The target is a 3-hydroxyacyl-ACP dehydratase from Campylobacterota, possibly one domain of it; the binder is a nanobody, numbered sequentially along the chain shown.

Target sequence: MIDGLYMILKHDLEEIIIKLTNESHPIFQAHFPNNPILPGFALIDIMAKILNDSIINIHHSKFITHCLPNDILVCKIKTEKKKRNMKIFKNEKKVSEIIYESK

Starting binder sequence: QVQLVETGGGLVQAGGSLRLSCAASGNTSLIQSGGWFRQAPGKQRELVAAISGGGITDYADSVKGRFTISRDNTKGSVYLQMNSLKPEDTAVYYCAADVTLADGEYSIYWGRGTQVTVSS

The two are predicted to dock like this:
Amino acid sequence: MIDGLYMILKHDLEEIIIKLTNESHPIFQAHFPNNPILPGFALIDIMAKILNDSIINIHHSKFITHCLPNDILVCKIKTEKKKRNMKIFKNEKKVSEIIYESK
Amino acid sequence: QVQLVETGGGLVQAGGSLRLSCAASGNTSLIQSGGWFRQAPGKQRELVAAISGGGITDYADSVKGRFTISRDNTKGSVYLQMNSLKPEDTAVYYCAADVTLADGEYSIYWGRGTQVTVSS
């Protein structure tokens, strides 16, 4: 499913940068002409796997705009105990905020 | 207060079928995209099926041809039909969904899971 969907450009304790693959990946196949979109649950799955987290609860999630093929996404992460607060940026503009709890 | 609730799990013999359902509680209406994850003990979570807002589906290679994801646009429900089940399909199955709010923003919800056990 998400194999080959992204490439990690940077990964440290407070920041992850990924590049999404092109529109030919099956997960981007939407009915909207010229607007293939990454589902938000897929983005959460990507970040949790990079962080090696087992999600038990999503406390908050908001998407201001959609994530598209070839996007470079900057995820800025703050961790409080078992919670990850992630702010995700495209072109220096915030596109999402996600707060989840893991084991 | 939206929660996704999975139903339809259980014990089934190899070769059998199950149909999982995922519904939002609390009168929430609009699942835009849906996905089913599974996690076997000691293994990482695997996204096995996804359906977009436009109805495009995708599957993990391990379930292609056996599993079918669908949704009911009027109820906002997501389903997973699982046919030709194998013991290696044994896992807790979780529903995840993108839900669109009235102002065009959307949130992601994650279910509590339902156990599927396939005996040989």

The structures and binding outcomes described here were all computed from predicted interfaces, and none has been measured.

### Step 1: Y106H

Y106 sits in the binder's CDR3. In the starting design, its ring packed against the target's F63 and H66, while its backbone paired with the backbone of F63. The mutation Y106H put a smaller, more polar ring at this position.

The effect of Y106H on binding was predicted to be strongly detrimental. The model no longer settled on a dependable placement of the binder, so no new contacts can be read for H106. A likely reason is that histidine offers less greasy ring surface to F63 than tyrosine does. The template stayed as it was.

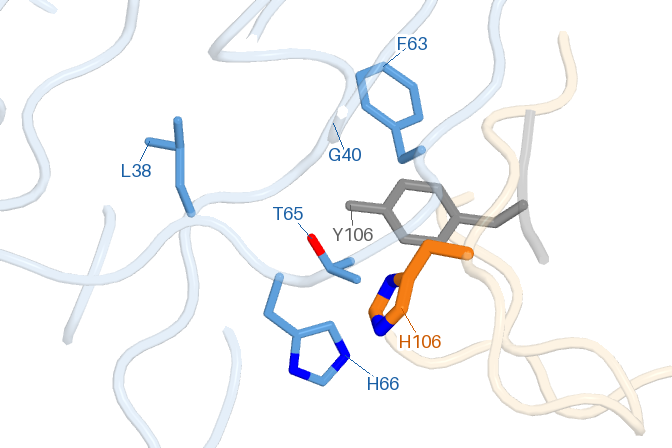
Close-up of Y106H, with the old side chain in gray, the new one in orange and target residues including G40, F63 and H66 in blue. In every panel, a dashed line is a polar contact in that particular model; a bond that most other predictions lack is treated as absent in the text.

### Step 2: I108V

I108, also in CDR3, lay in the most water-shunning part of the interface. Its side chain packed on the target's G40, F41, I44, S61 and F63, and its backbone hydrogen-bonded to S61. I108V kept a branched, greasy side chain but made it one carbon shorter.

Given I108V, binding of this binder to the target was predicted to rise sharply. V108 still packed on G40, F41, I44 and F63, and the backbone bond to S61 remained; only the packing on S61 was gone. Valine may simply fill this crowded spot with less strain, though the contacts alone do not prove it. I108V was carried forward into the template.

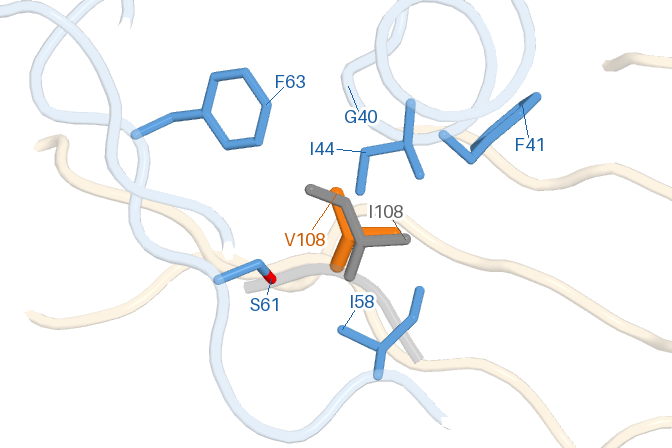
Close-up of I108V, with target residues including F41, I44 and F63.

### Step 3: Q32T/A96L

Two binder positions changed together. Q32, in CDR1, hydrogen-bonded to the target's H66, and A96, in CDR3, packed its small side chain on F41. Q32T shortened the first side chain, and A96L enlarged the second.

What Q32T/A96L did, according to the model, was reduce binding severely. No trustworthy pose emerged, so the fate of each contact is unknown. Threonine may be too short to reach H66, and leucine too bulky beside F41, but the pair cannot show which change mattered. Neither was kept.

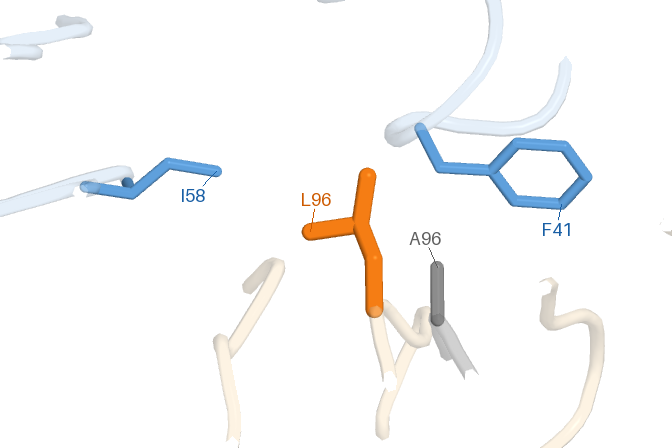
Close-up of A96L, with target residues F41 and I58.

### Step 4: D58A/G104T

D58, in the binder's CDR2, packed on the target's M1 and P26, two nonpolar residues. G104, in CDR3, only came near I64. D58A removed a negative charge, and G104T added a small side chain able to hydrogen-bond.

In the event of D58A/G104T, affinity for the target was predicted to increase. A58 kept its packing on P26 but lost M1, while the side chain of T104 gained a hydrogen bond to the backbone of I64. Both the new bond and the removal of a charge from nonpolar surroundings could have helped; their shares cannot be separated. Both mutations joined I108V in the template.

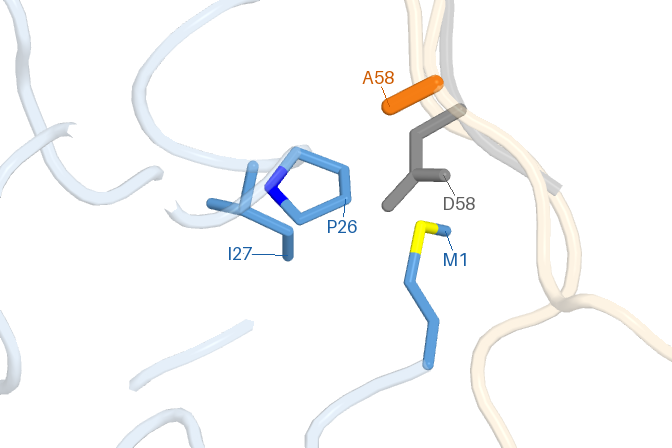
Close-up of D58A, with target residues M1, P26 and I27.

### Step 5: G34L/G35Y

G34 and G35 are neighbors in the binder's CDR1. Having no side chains, both merely came close to the target's F41. G34L introduced a bulky aliphatic group, and G35Y a large aromatic one.

G34L/G35Y versus the template: far weaker, by prediction. The modelled complex lost its definition, leaving no reliable contacts for L34 or Y35. The added bulk probably had too little room where two glycines had lain near F41, though the blame cannot be divided between them. The template kept both glycines.

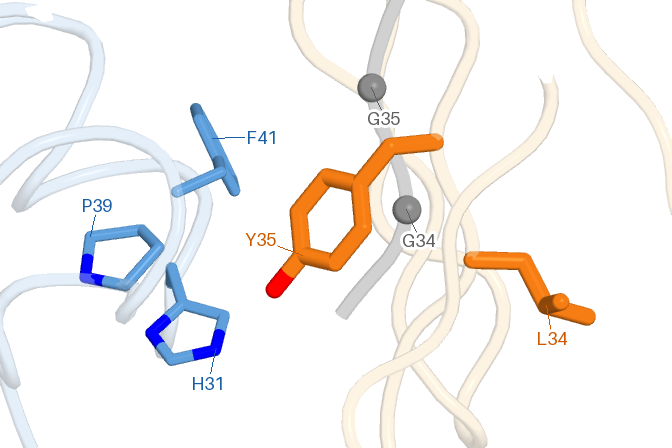
Close-up of G35Y and G34L, with target residues H31, P39 and F41.

### Step 6: G35Q/G54R

This step paired G35 with G54, a CDR2 glycine that had no lasting contact with the target. G35Q placed a long polar side chain near F41, and G54R added a long, positively charged one in CDR2.

The effect of G35Q/G54R on binding was predicted to be strongly detrimental. Again, the model gave no pose firm enough to show where the new side chains went. Crowding at position 35 is a plausible cause, but a contribution from R54 cannot be excluded. The template did not change.

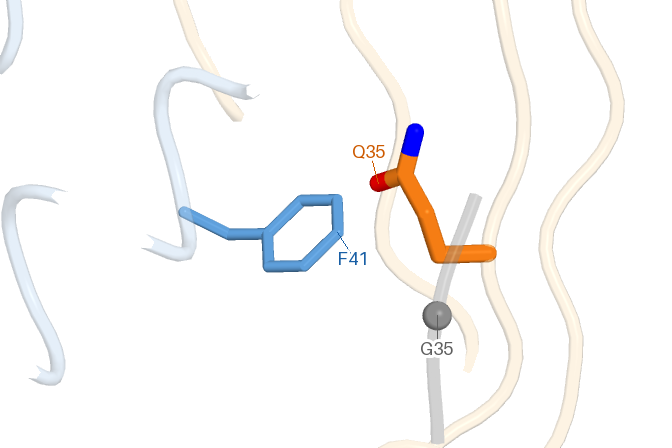
Close-up of G35Q, with target residue F41.

### Step 7: Y106I/V108E

Both mutations fell in CDR3. Y106 still packed on the target's F63 and H66 and paired with F63 through its backbone. V108 packed on G40, F41, I44 and F63, with its backbone bonded to S61. Y106I replaced an aromatic ring with an aliphatic chain; V108E replaced a greasy side chain with a negatively charged one.

Given Y106I/V108E, binding of this binder to the target was predicted to drop steeply. No confident complex was left to inspect. Burying a charge among F41, I44 and F63 would be expected to be costly, although losing the ring at 106 may also have contributed. Y106 and V108 were retained.

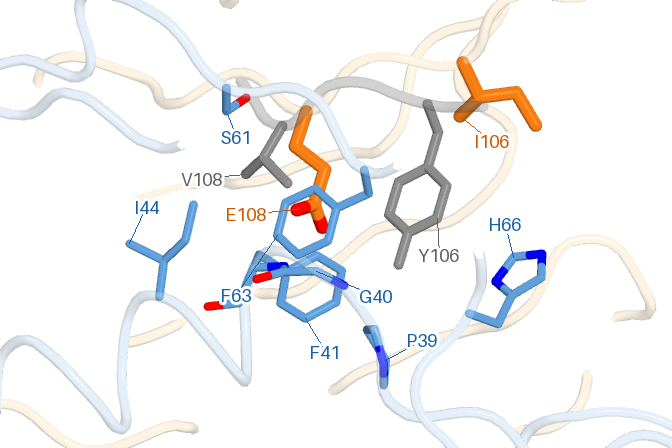
Close-up of V108E and Y106I, the variant laid onto the earlier design's pose, with target residues including F41, I44 and F63.

### Step 8: G34M

Here G34 changed alone. This CDR1 glycine lay close to the target's F41 without truly packing on it, and G34M gave it a long, flexible, nonpolar side chain.

What G34M did, in the prediction, was reduce binding. The pose held, but M34 made no more of F41 than the glycine had. Elsewhere, the side chain of the binder's Q44 gained hydrogen bonds to the backbones of A48 and D53, and Y106 gained packing on G40. These gains do not explain the poorer result, so its cause remains open. G34 stayed in the template.

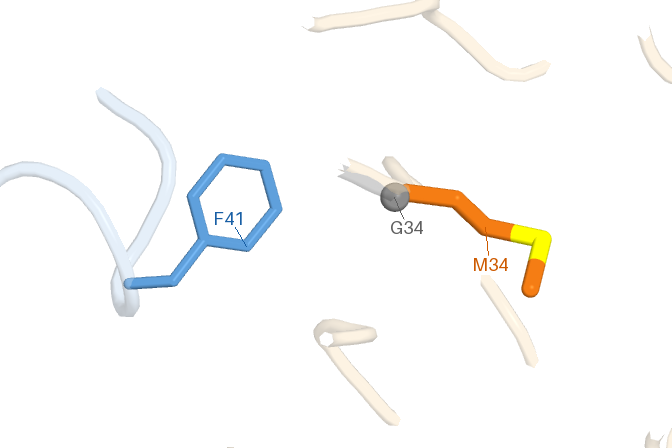
Close-up of G34M, with target residue F41.

### Step 9: A50I/Y106Q

A50, in CDR2, packed on the target's F41, while Y106 held its place against F63 and H66. A50I enlarged a small nonpolar side chain, and Y106Q exchanged an aromatic ring for a flexible polar group.

In the event of A50I/Y106Q, affinity for the target was predicted to decrease. I50 reached more of the target, packing on M1, I27, A30 and F41, and the binder's I56 gained P33. Q106 kept its backbone pairing with F63 but lost the packing on F63 and H66. The missing ring is a reasonable suspect, since the extra greasy contacts did not rescue the pair. The template was unchanged.

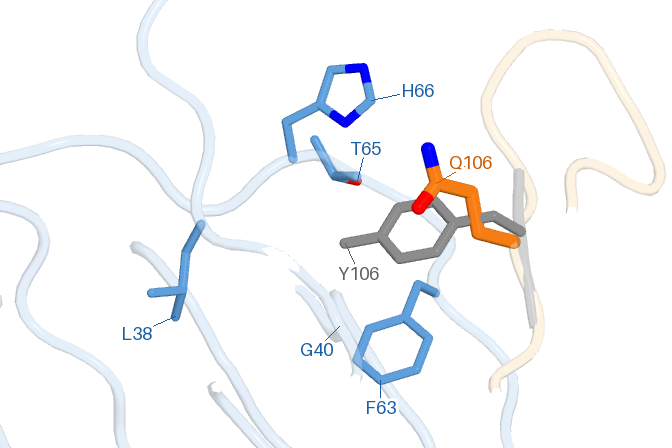
Close-up of Y106Q, with target residues including G40, F63 and H66.

### Step 10: I56G/Y106F

I56, in CDR2, packed on the target's A30 and F32 in the template. Y106 was again packed on F63 and H66. I56G removed a whole side chain, whereas Y106F removed only the tyrosine's hydroxyl group.

I56G/Y106F versus the template: stronger, by prediction. G56 now only skirted P26, I27, Q29 and A30. F106 kept its packing on F63 and H66 and its backbone pairing with F63, and added packing on G40. A58 lost its contact with P26, and E105 its packing on K62. A fully nonpolar ring may suit this surface better, but the glycine could equally have helped. Both mutations entered the template.

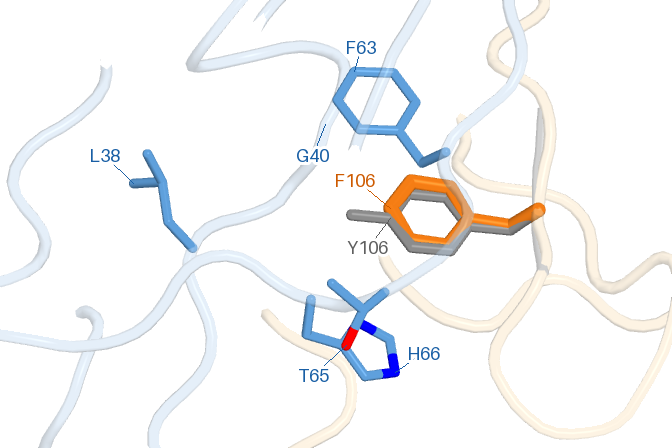
Close-up of Y106F, with target residues including G40, F63 and H66.

### Step 11: G35Q/Y59E

G35 lay beside the target's F41, and Y59, at the end of CDR2, came near I2 without firm packing. G35Q added a long polar side chain, and Y59E swapped an aromatic ring for a negative charge.

The effect of G35Q/Y59E on binding was predicted to be strongly detrimental. This time the pose could be read: Q35 hovered near P39, and E59 touched nothing steadily. Around them, F37 lost its packing on D45, L47 lost F41, and the backbone of R45 lost its bond to K49, though R45 gained packing on F41. Bulk at position 35 may have pushed the framework out of place, but Y59E changed too. The template kept G35 and Y59.

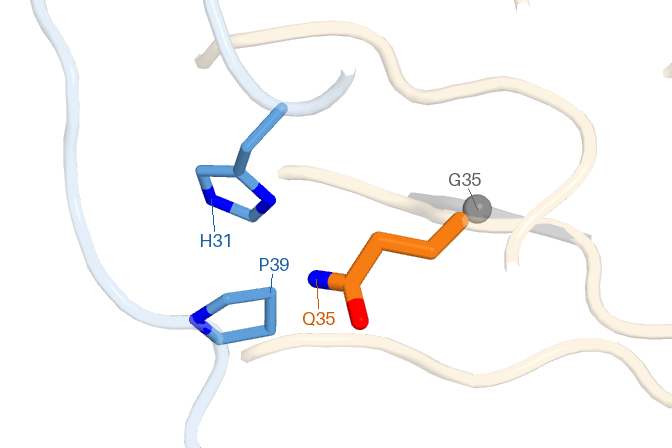
Close-up of G35Q, the old binder laid onto the new pose, with target residues H31 and P39.

### Step 12: D98L

D98, in CDR3, packed on the target's P39 and F41, and its side chain hydrogen-bonded to the backbones of G40 and F41. D98L substituted a nonpolar side chain of similar size.

Given D98L, binding of this binder to the target was predicted to drop heavily. No dependable pose remained. Since leucine's side chain cannot hydrogen-bond, the loss of those bonds to G40 and F41 is the likeliest reason. D98 was retained.

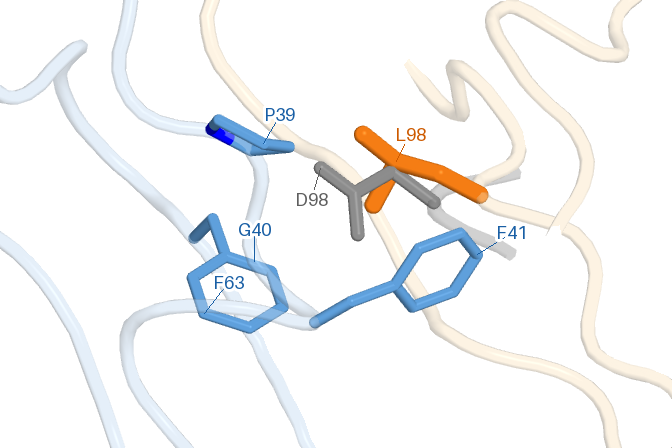
Close-up of D98L, with target residues P39, G40, F41 and F63.

### Step 13: S33T

S33, in CDR1, packed on the target's P39. S33T added one methyl group while keeping the hydroxyl.

What S33T did, by prediction, was leave binding about as it was. T33 packed on H31, P39 and F41. The side chains of R45 and S52 gained hydrogen bonds to the backbones of I55 and A30, respectively, and A58 regained P26. Why these additions brought no predicted benefit is not evident from the contacts. S33 stayed in the template.

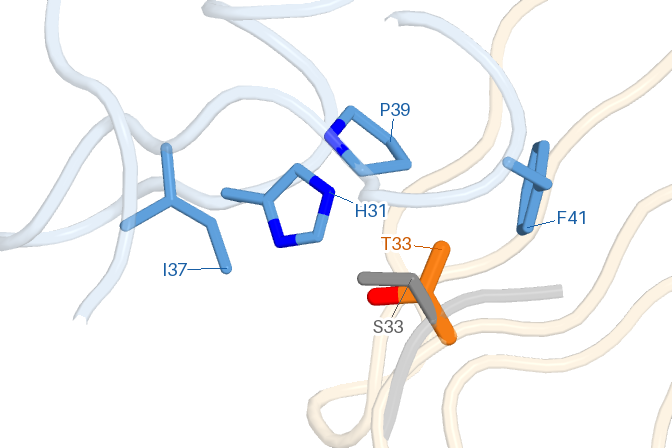
Close-up of S33T, with target residues H31, I37, P39 and F41.

### Step 14: G34M/G53R

G34 remained close to the target's F41, and G53, in CDR2, came near I37. G34M added a nonpolar chain, and G53R a long, positively charged one.

In the event of G34M/G53R, affinity for the target was predicted to stay about level. M34 again only neared F41, and R53 found no steady partner. Q44 packed on N52 and its side chain bonded to the backbones of A48 and D53, while the backbone of R45 lost its bond to K49. Those gains and losses may have offset one another. Neither mutation was adopted.

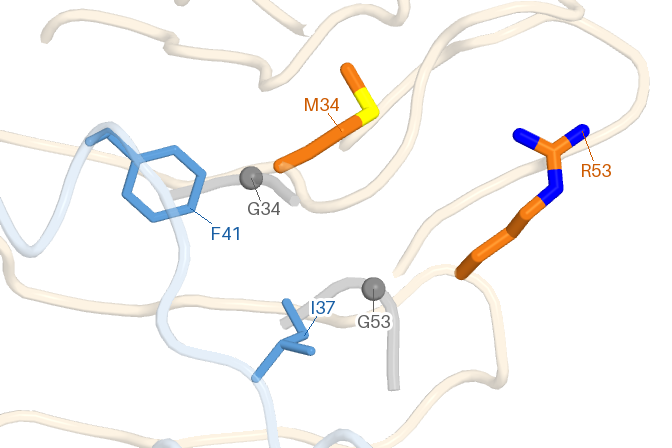
Close-up of G34M and G53R, with target residues I37 and F41.

### Step 15: S52P/T104R

S52, in CDR2, packed on the target's I27 and P39, and its side chain hydrogen-bonded to the backbone of I27. The side chain of T104, in CDR3, bonded to the backbone of I64. S52P removed a hydroxyl, and T104R brought in a long positive charge.

S52P/T104R versus the template: roughly equivalent, by prediction. P52 kept the packing but not the hydrogen bond, and R104 merely approached I64. In partial exchange, A50 packed on M1, A58 on P26, and E105 on K62 instead of I64. The new packing may have made up for the two lost bonds. The template kept S52 and T104.

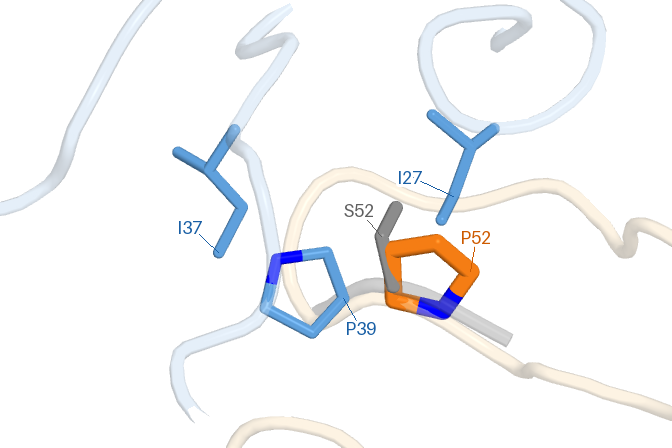
Close-up of S52P, with target residues I27, I37 and P39.

### Step 16: T57L/F106Y

T57, in CDR2, paired with the target's P26 backbone to backbone. F106 packed on G40, F63 and H66. T57L introduced a larger, nonpolar side chain, and F106Y restored the hydroxyl at 106.

The effect of T57L/F106Y on binding was predicted to be detrimental. L57 lost the pairing with P26 and only neared A30; Y106 kept F63 and H66 but lost G40. New hydrogen bonds from S52 and G56 to A30 did not compensate, and E105 traded packing on I64 for K62. The lost pairing at 57 and the more polar ring at 106 are both possible causes. The template kept T57 and F106.

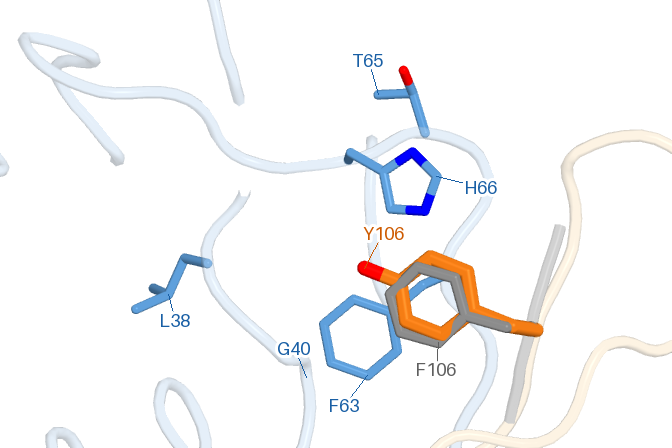
Close-up of F106Y, with target residues including G40, F63 and H66.

### The final design

The best design was the one reached at step 10, carrying I108V, D58A, G104T, I56G and Y106F. It was predicted to bind far more strongly than the starting binder.

Final binder sequence: QVQLVETGGGLVQAGGSLRLSCAASGNTSLIQSGGWFRQAPGKQRELVAAISGGGGTAYADSVKGRFTISRDNTKGSVYLQMNSLKPEDTAVYYCAADVTLADTEFSVYWGRGTQVTVSS

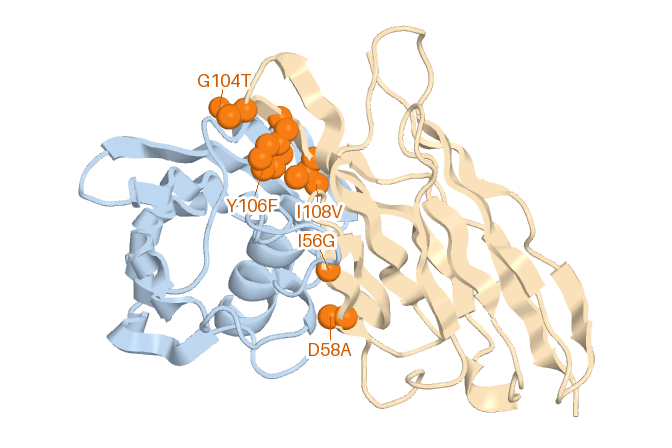
The whole final complex, with the target in pale blue, the binder in pale orange and the side chains that differ from the start as orange spheres.

### What this target wants from a binder

The predictions favor a CDR3 that covers the nonpolar patch around the target's G40, F41, I44 and F63. Position 108 wants a compact, greasy side chain: valine was favored over isoleucine in a direct comparison, and glutamate appeared only in a failing pair. Position 106 wants an aromatic ring against F63 and H66. Histidine failed there alone, and isoleucine and glutamine failed in company. Phenylalanine looks preferable to tyrosine, but both comparisons included a second mutation.

Greasiness is not wanted everywhere. At position 98, aspartate supplies side-chain hydrogen bonds to the backbones of G40 and F41, and leucine alone was predicted to be very costly. E105, never varied, forms a salt bridge with the target's K62 and is sensibly left in place.

CDR1 should stay slim near F41. Every larger residue tried at 35 came with a large predicted loss, always alongside another mutation. Methionine at 34 was unfavorable alone, yet neutral later with G53R, so that position deserves a milder warning. Serine and threonine look interchangeable at 33.

In CDR2, small residues at 56 and 58 belong to favored designs, though neither was tested alone. T57 is best kept for its backbone pairing with P26, with similar doubt. The hydrogen bonds from S52 and T104 seem useful but replaceable, since losing both together was predicted to be neutral. Above all, the predictions advise against charge in the greasy center, bulk beside the CDR1 glycines, and the loss of D98.